Side-chain requirements of a minibinder for an archaeal NusA

An arginine projects from one helix of the target, a charged landmark beside a largely nonpolar strip of isoleucine, methionine, alanine and leucine. The target is the probable transcription termination protein NusA of a Candidatus Woesearchaeota archaeon, and the binder is a helical protein of 77 residues. All structures and outcomes described here are computed predictions, not experimental measurements.

Target sequence: MKIKYDIKSMRFISIFEALTGAGVKDCFEHNDRIIFIVKKGDIKKALGVKARNVNKIEKTINKKIKIVEYSDKLEEFIRNIFFPCRIERIEKKDGTILVVPKDKHDRGKMIGKNAENLRLAEKIVKRFFNDVKEIKIPKNF

Starting binder sequence: EEEEEEEEAEEALKRFRKVLRRIKYFYKSGLITKEEFDEDANILKNFGKRKFGELGNKELEDLFVKEVDEVKKEAEQ

Modelled complex:
Amino acid sequence: MKIKYDIKSMRFISIFEALTGAGVKDCFEHNDRIIFIVKKGDIKKALGVKARNVNKIEKTINKKIKIVEYSDKLEEFIRNIFFPCRIERIEKKDGTILVVPKDKHDRGKMIGKNAENLRLAEKIVKRFFNDVKEIKIPKNF
Amino acid sequence: EEEEEEEEAEEALKRFRKVLRRIKYFYKSGLITKEEFDEDANILKNFGKRKFGELGNKELEDLFVKEVDEVKKEAEQ
């Protein structure tokens, strides 16, 4: 709810902001990972030198995390969500986003075990882009 | 350089104080338990010790630790 976030998320935001100094736009839990969507421009602060802040936060809260840089441009946001996977191109038709990976290795990582990474990517995008219904990653490209 | 480290320490202190006020508000508002408040306050205190220790700023380290301990003591009343 807008007035009251999940209090657990609000506590995670506090820890994250204290350690990193990065602005948090959104925070939620997905399958025992805590997802932090950080303000555009704050990704370097969030990660820290050599991404050392990730380990510090994970040790502090005893949970795995994922940090994604927000963008108000759909294609850029998609690329940020799937980082470091390489994307050849992104196409939008109606509510479907077609994400063409660079190769089959990147495709596998984007989808993840039991499509978990793909489902997470859809959940993240839908929180900010109302007209997106699904993300598809083609088998042949 | 010492000037950059002092600026970083002051920025960190402002950030830590902001978070300390927020978790105090969570507790006083009934949003978190005393155990959760103590846990988060201790985490924040440790971040302060580490940050100011890395910057070699013992004065701010002691100041912030004292501020956290005072807030924890107030919450026990």

In the starting model, the arginine, target R11, forms salt bridges with binder E36, E39 and D40. The binder's first helix lies along the target from I7 to G21, while its second reaches target I15, L19 and T60. Each candidate is compared with the parent sequence, meaning the best design up to that point.

(1) N46→T and R50→M alter the binder's second helix, where N46 has no lasting target contact and R50 sits near the like charge of target K56. The candidate ranks lower and is set aside. T46 now rests on target T60 and M50 on K56, and binder F26, D40 and I43 gain contacts with target R11, I15 and I61, respectively. However, binder R15 and F47 both lose their packing against target A18. That loss may outweigh the relief of charge repulsion, although the two substitutions cannot be separated here.

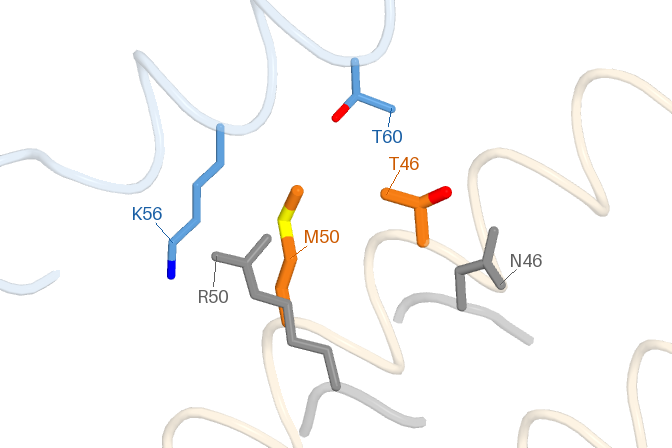
R50→M and N46→T are shown with target K56 and T60, with old side chains in gray, new ones in orange and target residues in blue. These views use one predicted model apiece and draw its polar contacts as dashes; the discussion ignores those that don't recur across predictions.

(2) E1→S replaces the binder's first residue, which makes no consistent contact with the target. The modelled interface improves, and this candidate becomes the parent sequence. S1 also stays clear of the target, so the contacts do not explain the gain. Removing a charge from a very acidic terminus could have an indirect effect.

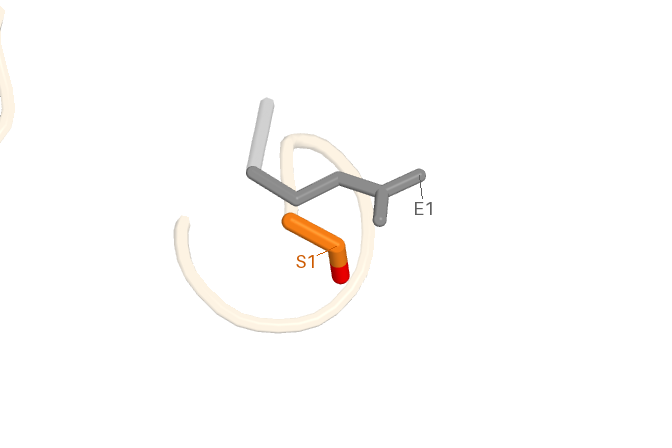
E1→S is shown in close-up, with no target residue near enough to draw.

(3) Y27→F and L60→Y change the binder's first and third helices, at positions that do not engage the target. The ranking is essentially unchanged, and the parent sequence is retained. Neither new side chain reaches the target, which probably explains why losing a hydroxyl at one site and adding a ring at the other matters so little.

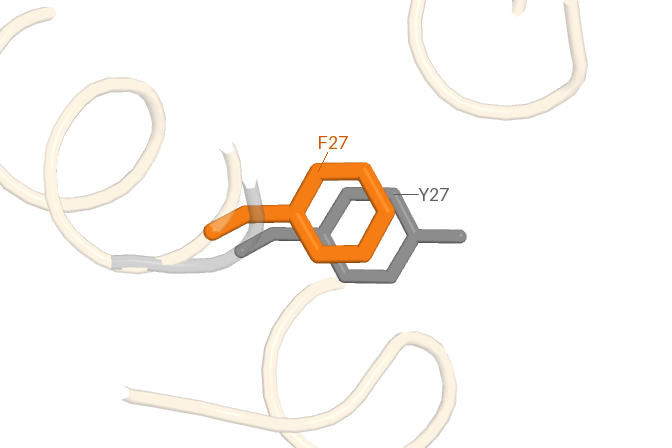
Y27→F is shown in close-up, with no target residue within drawing range.

(4) R15→F is paired with E36→Q. Binder R15 donates hydrogen bonds to the backbone of target E17 and A18 and lies against these residues and G21, while binder E36 both packs and forms a salt bridge with target R11. The candidate ranks far lower and is discarded. The model cannot place it on the target with confidence. Phenylalanine offers no hydrogen bond donor and glutamine no charge, so either change could be responsible.

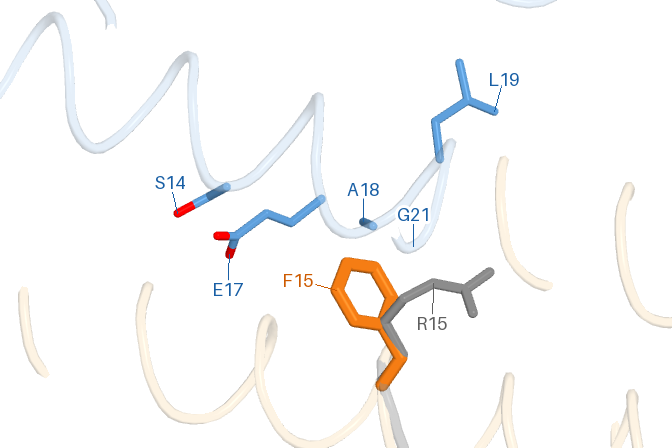
R15→F is overlaid on the earlier design's pose, beside target S14, E17, A18, L19 and G21.

(5) R22→E reverses the charge of a binder residue that hydrogen bonds to target S14 and forms a salt bridge with target E17. This candidate is predicted to bind much more weakly and is not kept. The binder adopts a different pose, in which E22 has no stable partner on the target. Replacing attraction to E17 with repulsion plausibly disfavors the original arrangement.

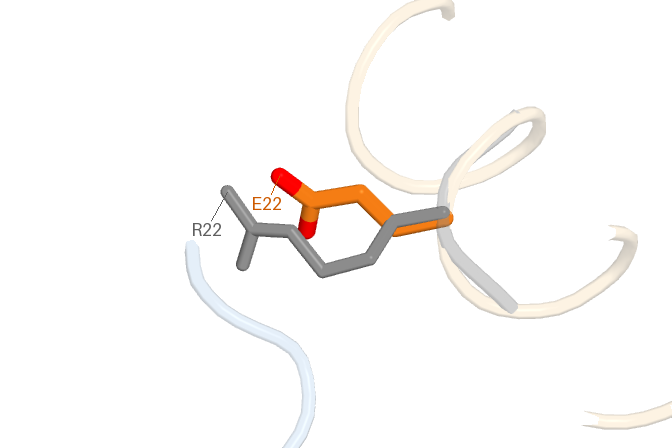
R22→E is shown with the parent superimposed on the candidate's model and no target residue near enough to draw.

(6) L31→Y enlarges a binder loop residue that rests on target I7, and D40→E lengthens a salt-bridge partner of target R11. The modelled interface deteriorates sharply, so the parent sequence stands. No reliable binding arrangement emerges. The tyrosine may crowd I7, or the extra methylene may misplace the carboxylate at position 40. Whichever applies, preserving the charge is not sufficient in this pair.

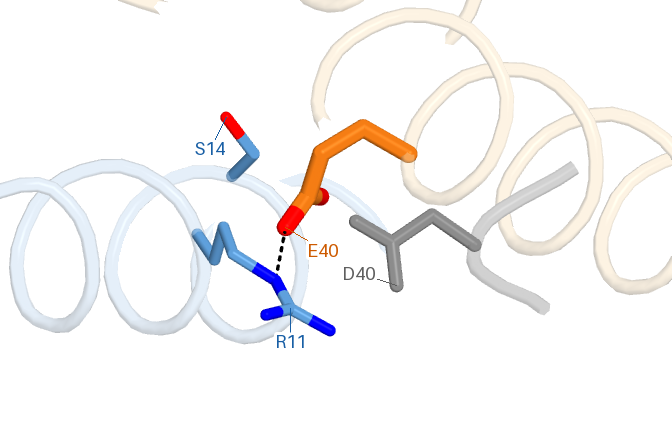
D40→E is shown beside target R11 and S14.

(7) K51→T substitutes a residue of the binder's second helix that has no persistent target contact. The candidate is predicted to bind much worse and is dropped. T51 makes no contact either, but binder F47, a helical turn away, loses its packing on target A18. The β-branched threonine might disturb the helix, though the contacts alone do not account for so large a decline.

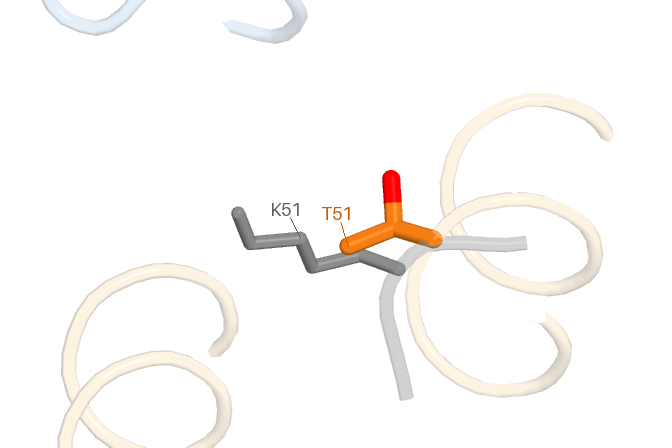
K51→T is shown in close-up, with no target residue close enough to include.

(8) F47→L removes a binder aromatic ring that spans target I15, A18, L19 and T60. The candidate ranks about level with the parent sequence, which remains in place. L47 keeps only the contact with L19. The ring's broad coverage therefore seems dispensable, and a smaller nonpolar side chain appears adequate for this patch.

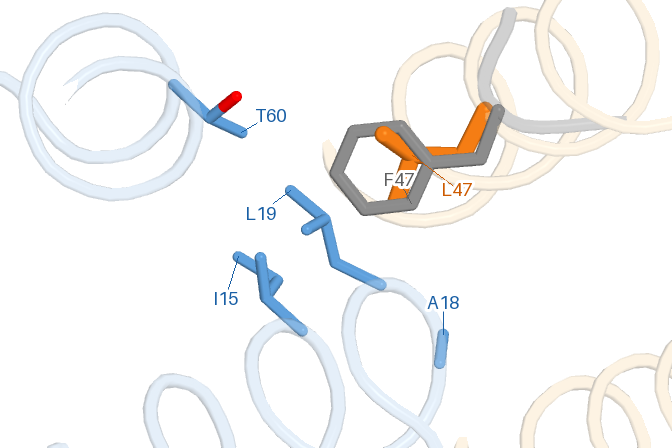
F47→L is shown beside target I15, A18, L19 and T60.

(9) R22→H and E36→Q alter the binder's salt-bridge partners for target E17 and R11, respectively, with R22 also hydrogen bonding to target S14. The candidate ranks far lower and is rejected. Its position on the target is left uncertain. Histidine is shorter than arginine and mostly neutral, and glutamine is uncharged, so both ionic pairings are probably forfeited. Their separate costs are unknown.

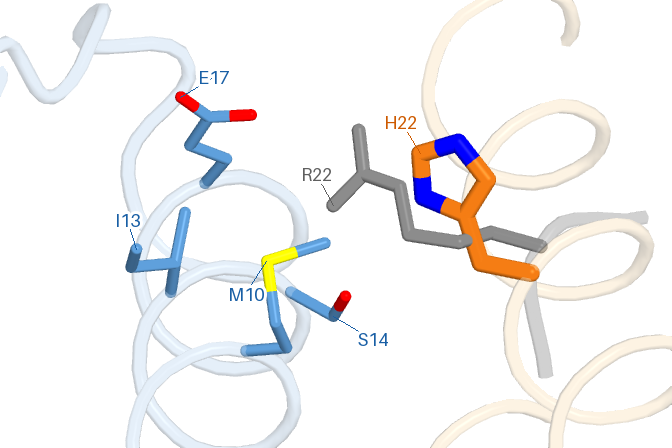
R22→H is shown beside target M10, I13, S14 and E17.

(10) I43→S acts on the binder's second helix, where the isoleucine packs against target I15 and T60. Predicted binding is much weaker, and the substitution is not carried forward. S43 only grazes those residues. A small polar side chain probably leaves this nonpolar surface poorly covered, and because it is the sole change, the result points directly to position 43.

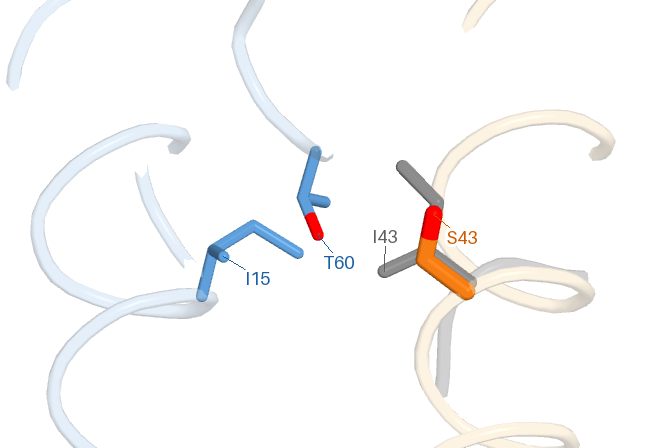
I43→S is shown beside target I15 and T60.

(11) E54→L replaces a binder glutamate that only brushes target K56. The modelled interface is about as good as before, and the parent sequence is kept. L54 forms no regular contact with the target. The opposite charges at this edge seem to contribute little, and leucine apparently finds nothing to pack against.

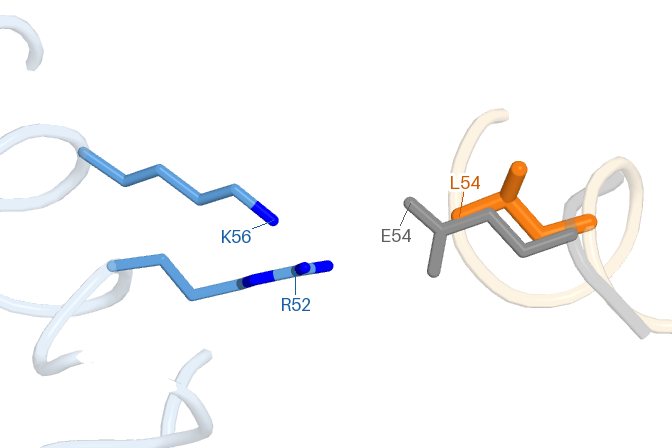
E54→L is shown beside target R52 and K56.

(12) I32→T changes a binder loop residue lying against target I7 and R11, while F47→I changes the ring over target I15, A18, L19 and T60. The candidate is predicted to bind more tightly and becomes the parent sequence, with S1 retained. T32 preserves the contacts with I7 and R11, and I47 packs on A18 and L19. Threonine keeps a branched shape while adding polarity beside the charged arginine, and isoleucine reaches A18 where leucine did not. Either could help, but neither is tested alone.

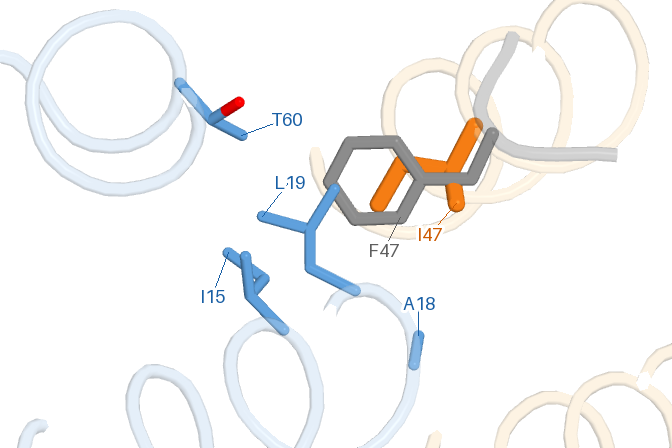
F47→I is shown beside target I15, A18, L19 and T60.

(13) R22→E is combined with I47→L. In the current parent sequence, binder R22 forms a salt bridge with target E17, and binder I47 rests on target A18 and L19. The candidate ranks lower and is not adopted. E22 hydrogen bonds to target S14 but lies near the like charge of E17, L47 touches only L19, and binder F26 gains a contact with target R11. Repulsion is a likely cause, consistent with candidate 5, though the decline is smaller here and the lost A18 contact may contribute.

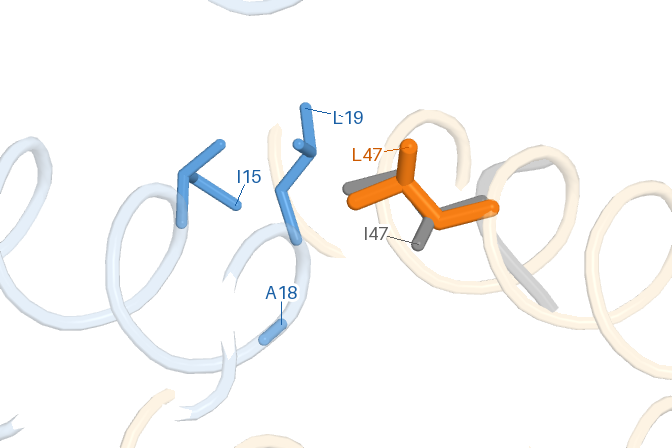
I47→L is shown beside target I15, A18 and L19.

(14) N46→T is made on its own, at a binder position with no sustained target contact. Predicted binding is essentially the same, leaving the parent sequence unchanged. Unlike in candidate 1, T46 does not settle against the target. This suggests that the earlier decline came from R50→M or from the combination, although the parent sequence has since changed.

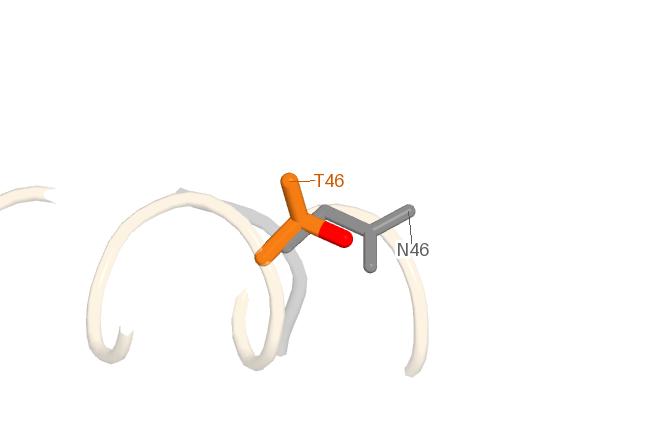
N46→T is shown in close-up, with no target residue near enough to draw.

(15) R17→Q accompanies N46→T, and neither original binder residue engages the target. The candidate ranks much as the parent sequence does and does not replace it. Both new side chains also remain out of contact. Since N46→T alone is neutral, the charge at binder position 17 appears unimportant to the interface.

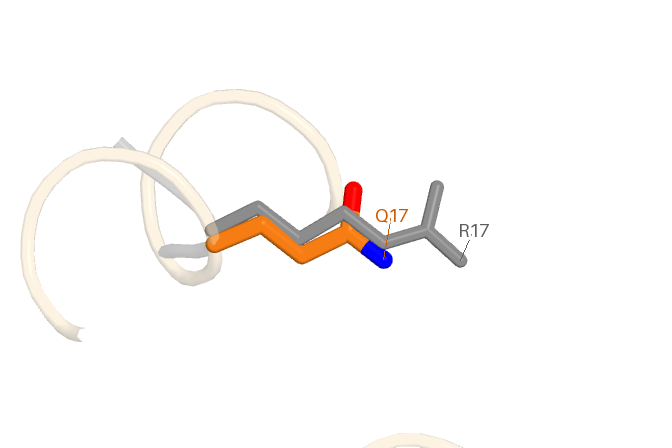
R17→Q is shown in close-up, with no target residue within drawing range.

(16) R22→N and I47→L replace the binder's partner for target E17 and its contact with target A18 and L19. The modelled interface deteriorates greatly, and the parent sequence is retained. N22 makes only a glancing contact with target S14, while L47 again keeps L19 alone. Because leucine at 47 is tolerated in candidate 8, the lost salt bridge is the likelier cause, though this pair does not isolate it.

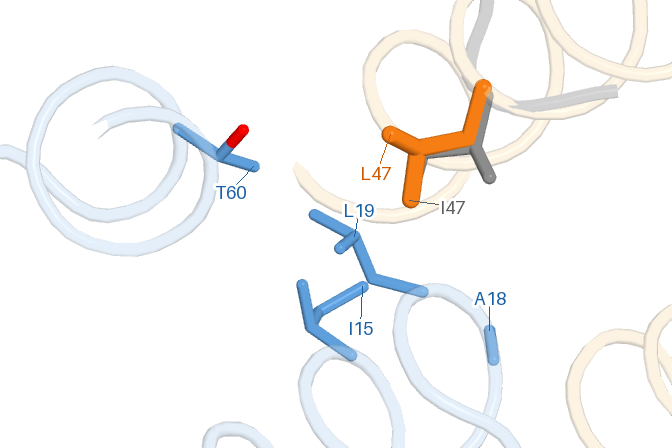
I47→L is shown with target I15, A18, L19 and T60.

The best design overall is candidate 12, which carries E1→S, I32→T and F47→I. It ranks far higher than the starting binder, and its interface is predicted with confidence.

Final binder sequence: SEEEEEEEAEEALKRFRKVLRRIKYFYKSGLTTKEEFDEDANILKNIGKRKFGELGNKELEDLFVKEVDEVKKEAEQ

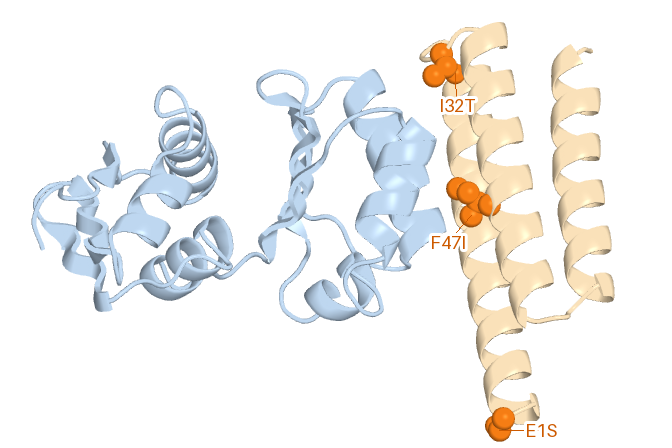
The whole final complex is shown with the target in pale blue, the binder in pale orange and the side chains that differ from the start as orange spheres.

The predictions favor a binder that matches the target's charges and covers the nonpolar surface around them. Target E17 calls for a long, positive side chain at binder position 22, since every candidate lacking that arginine ranks lower. Target R11 is met by acidic E36, E39 and D40, and the backbone of target E17 and A18 by the hydrogen bond donors of binder R15. These are best preserved, although R15, E36 and D40 are altered only in pairs of substitutions and E39 is untested.

For packing, the models favor a substantial nonpolar residue at binder position 43, over target I15. Position 47 needs no ring, and isoleucine there covers target A18 and L19. Binder F16 and V19 also rest on A18, while F26, L31 and T32 gather around target I7. The predictions argue against an acidic or neutral residue at binder position 22, a small polar one at 43, and the pairing of tyrosine at 31 with glutamate at 40. Added contacts near target K56 and T60 bring no predicted gain, and positions outside the interface warrant care, with serine favored at binder position 1 and threonine disfavored at 51.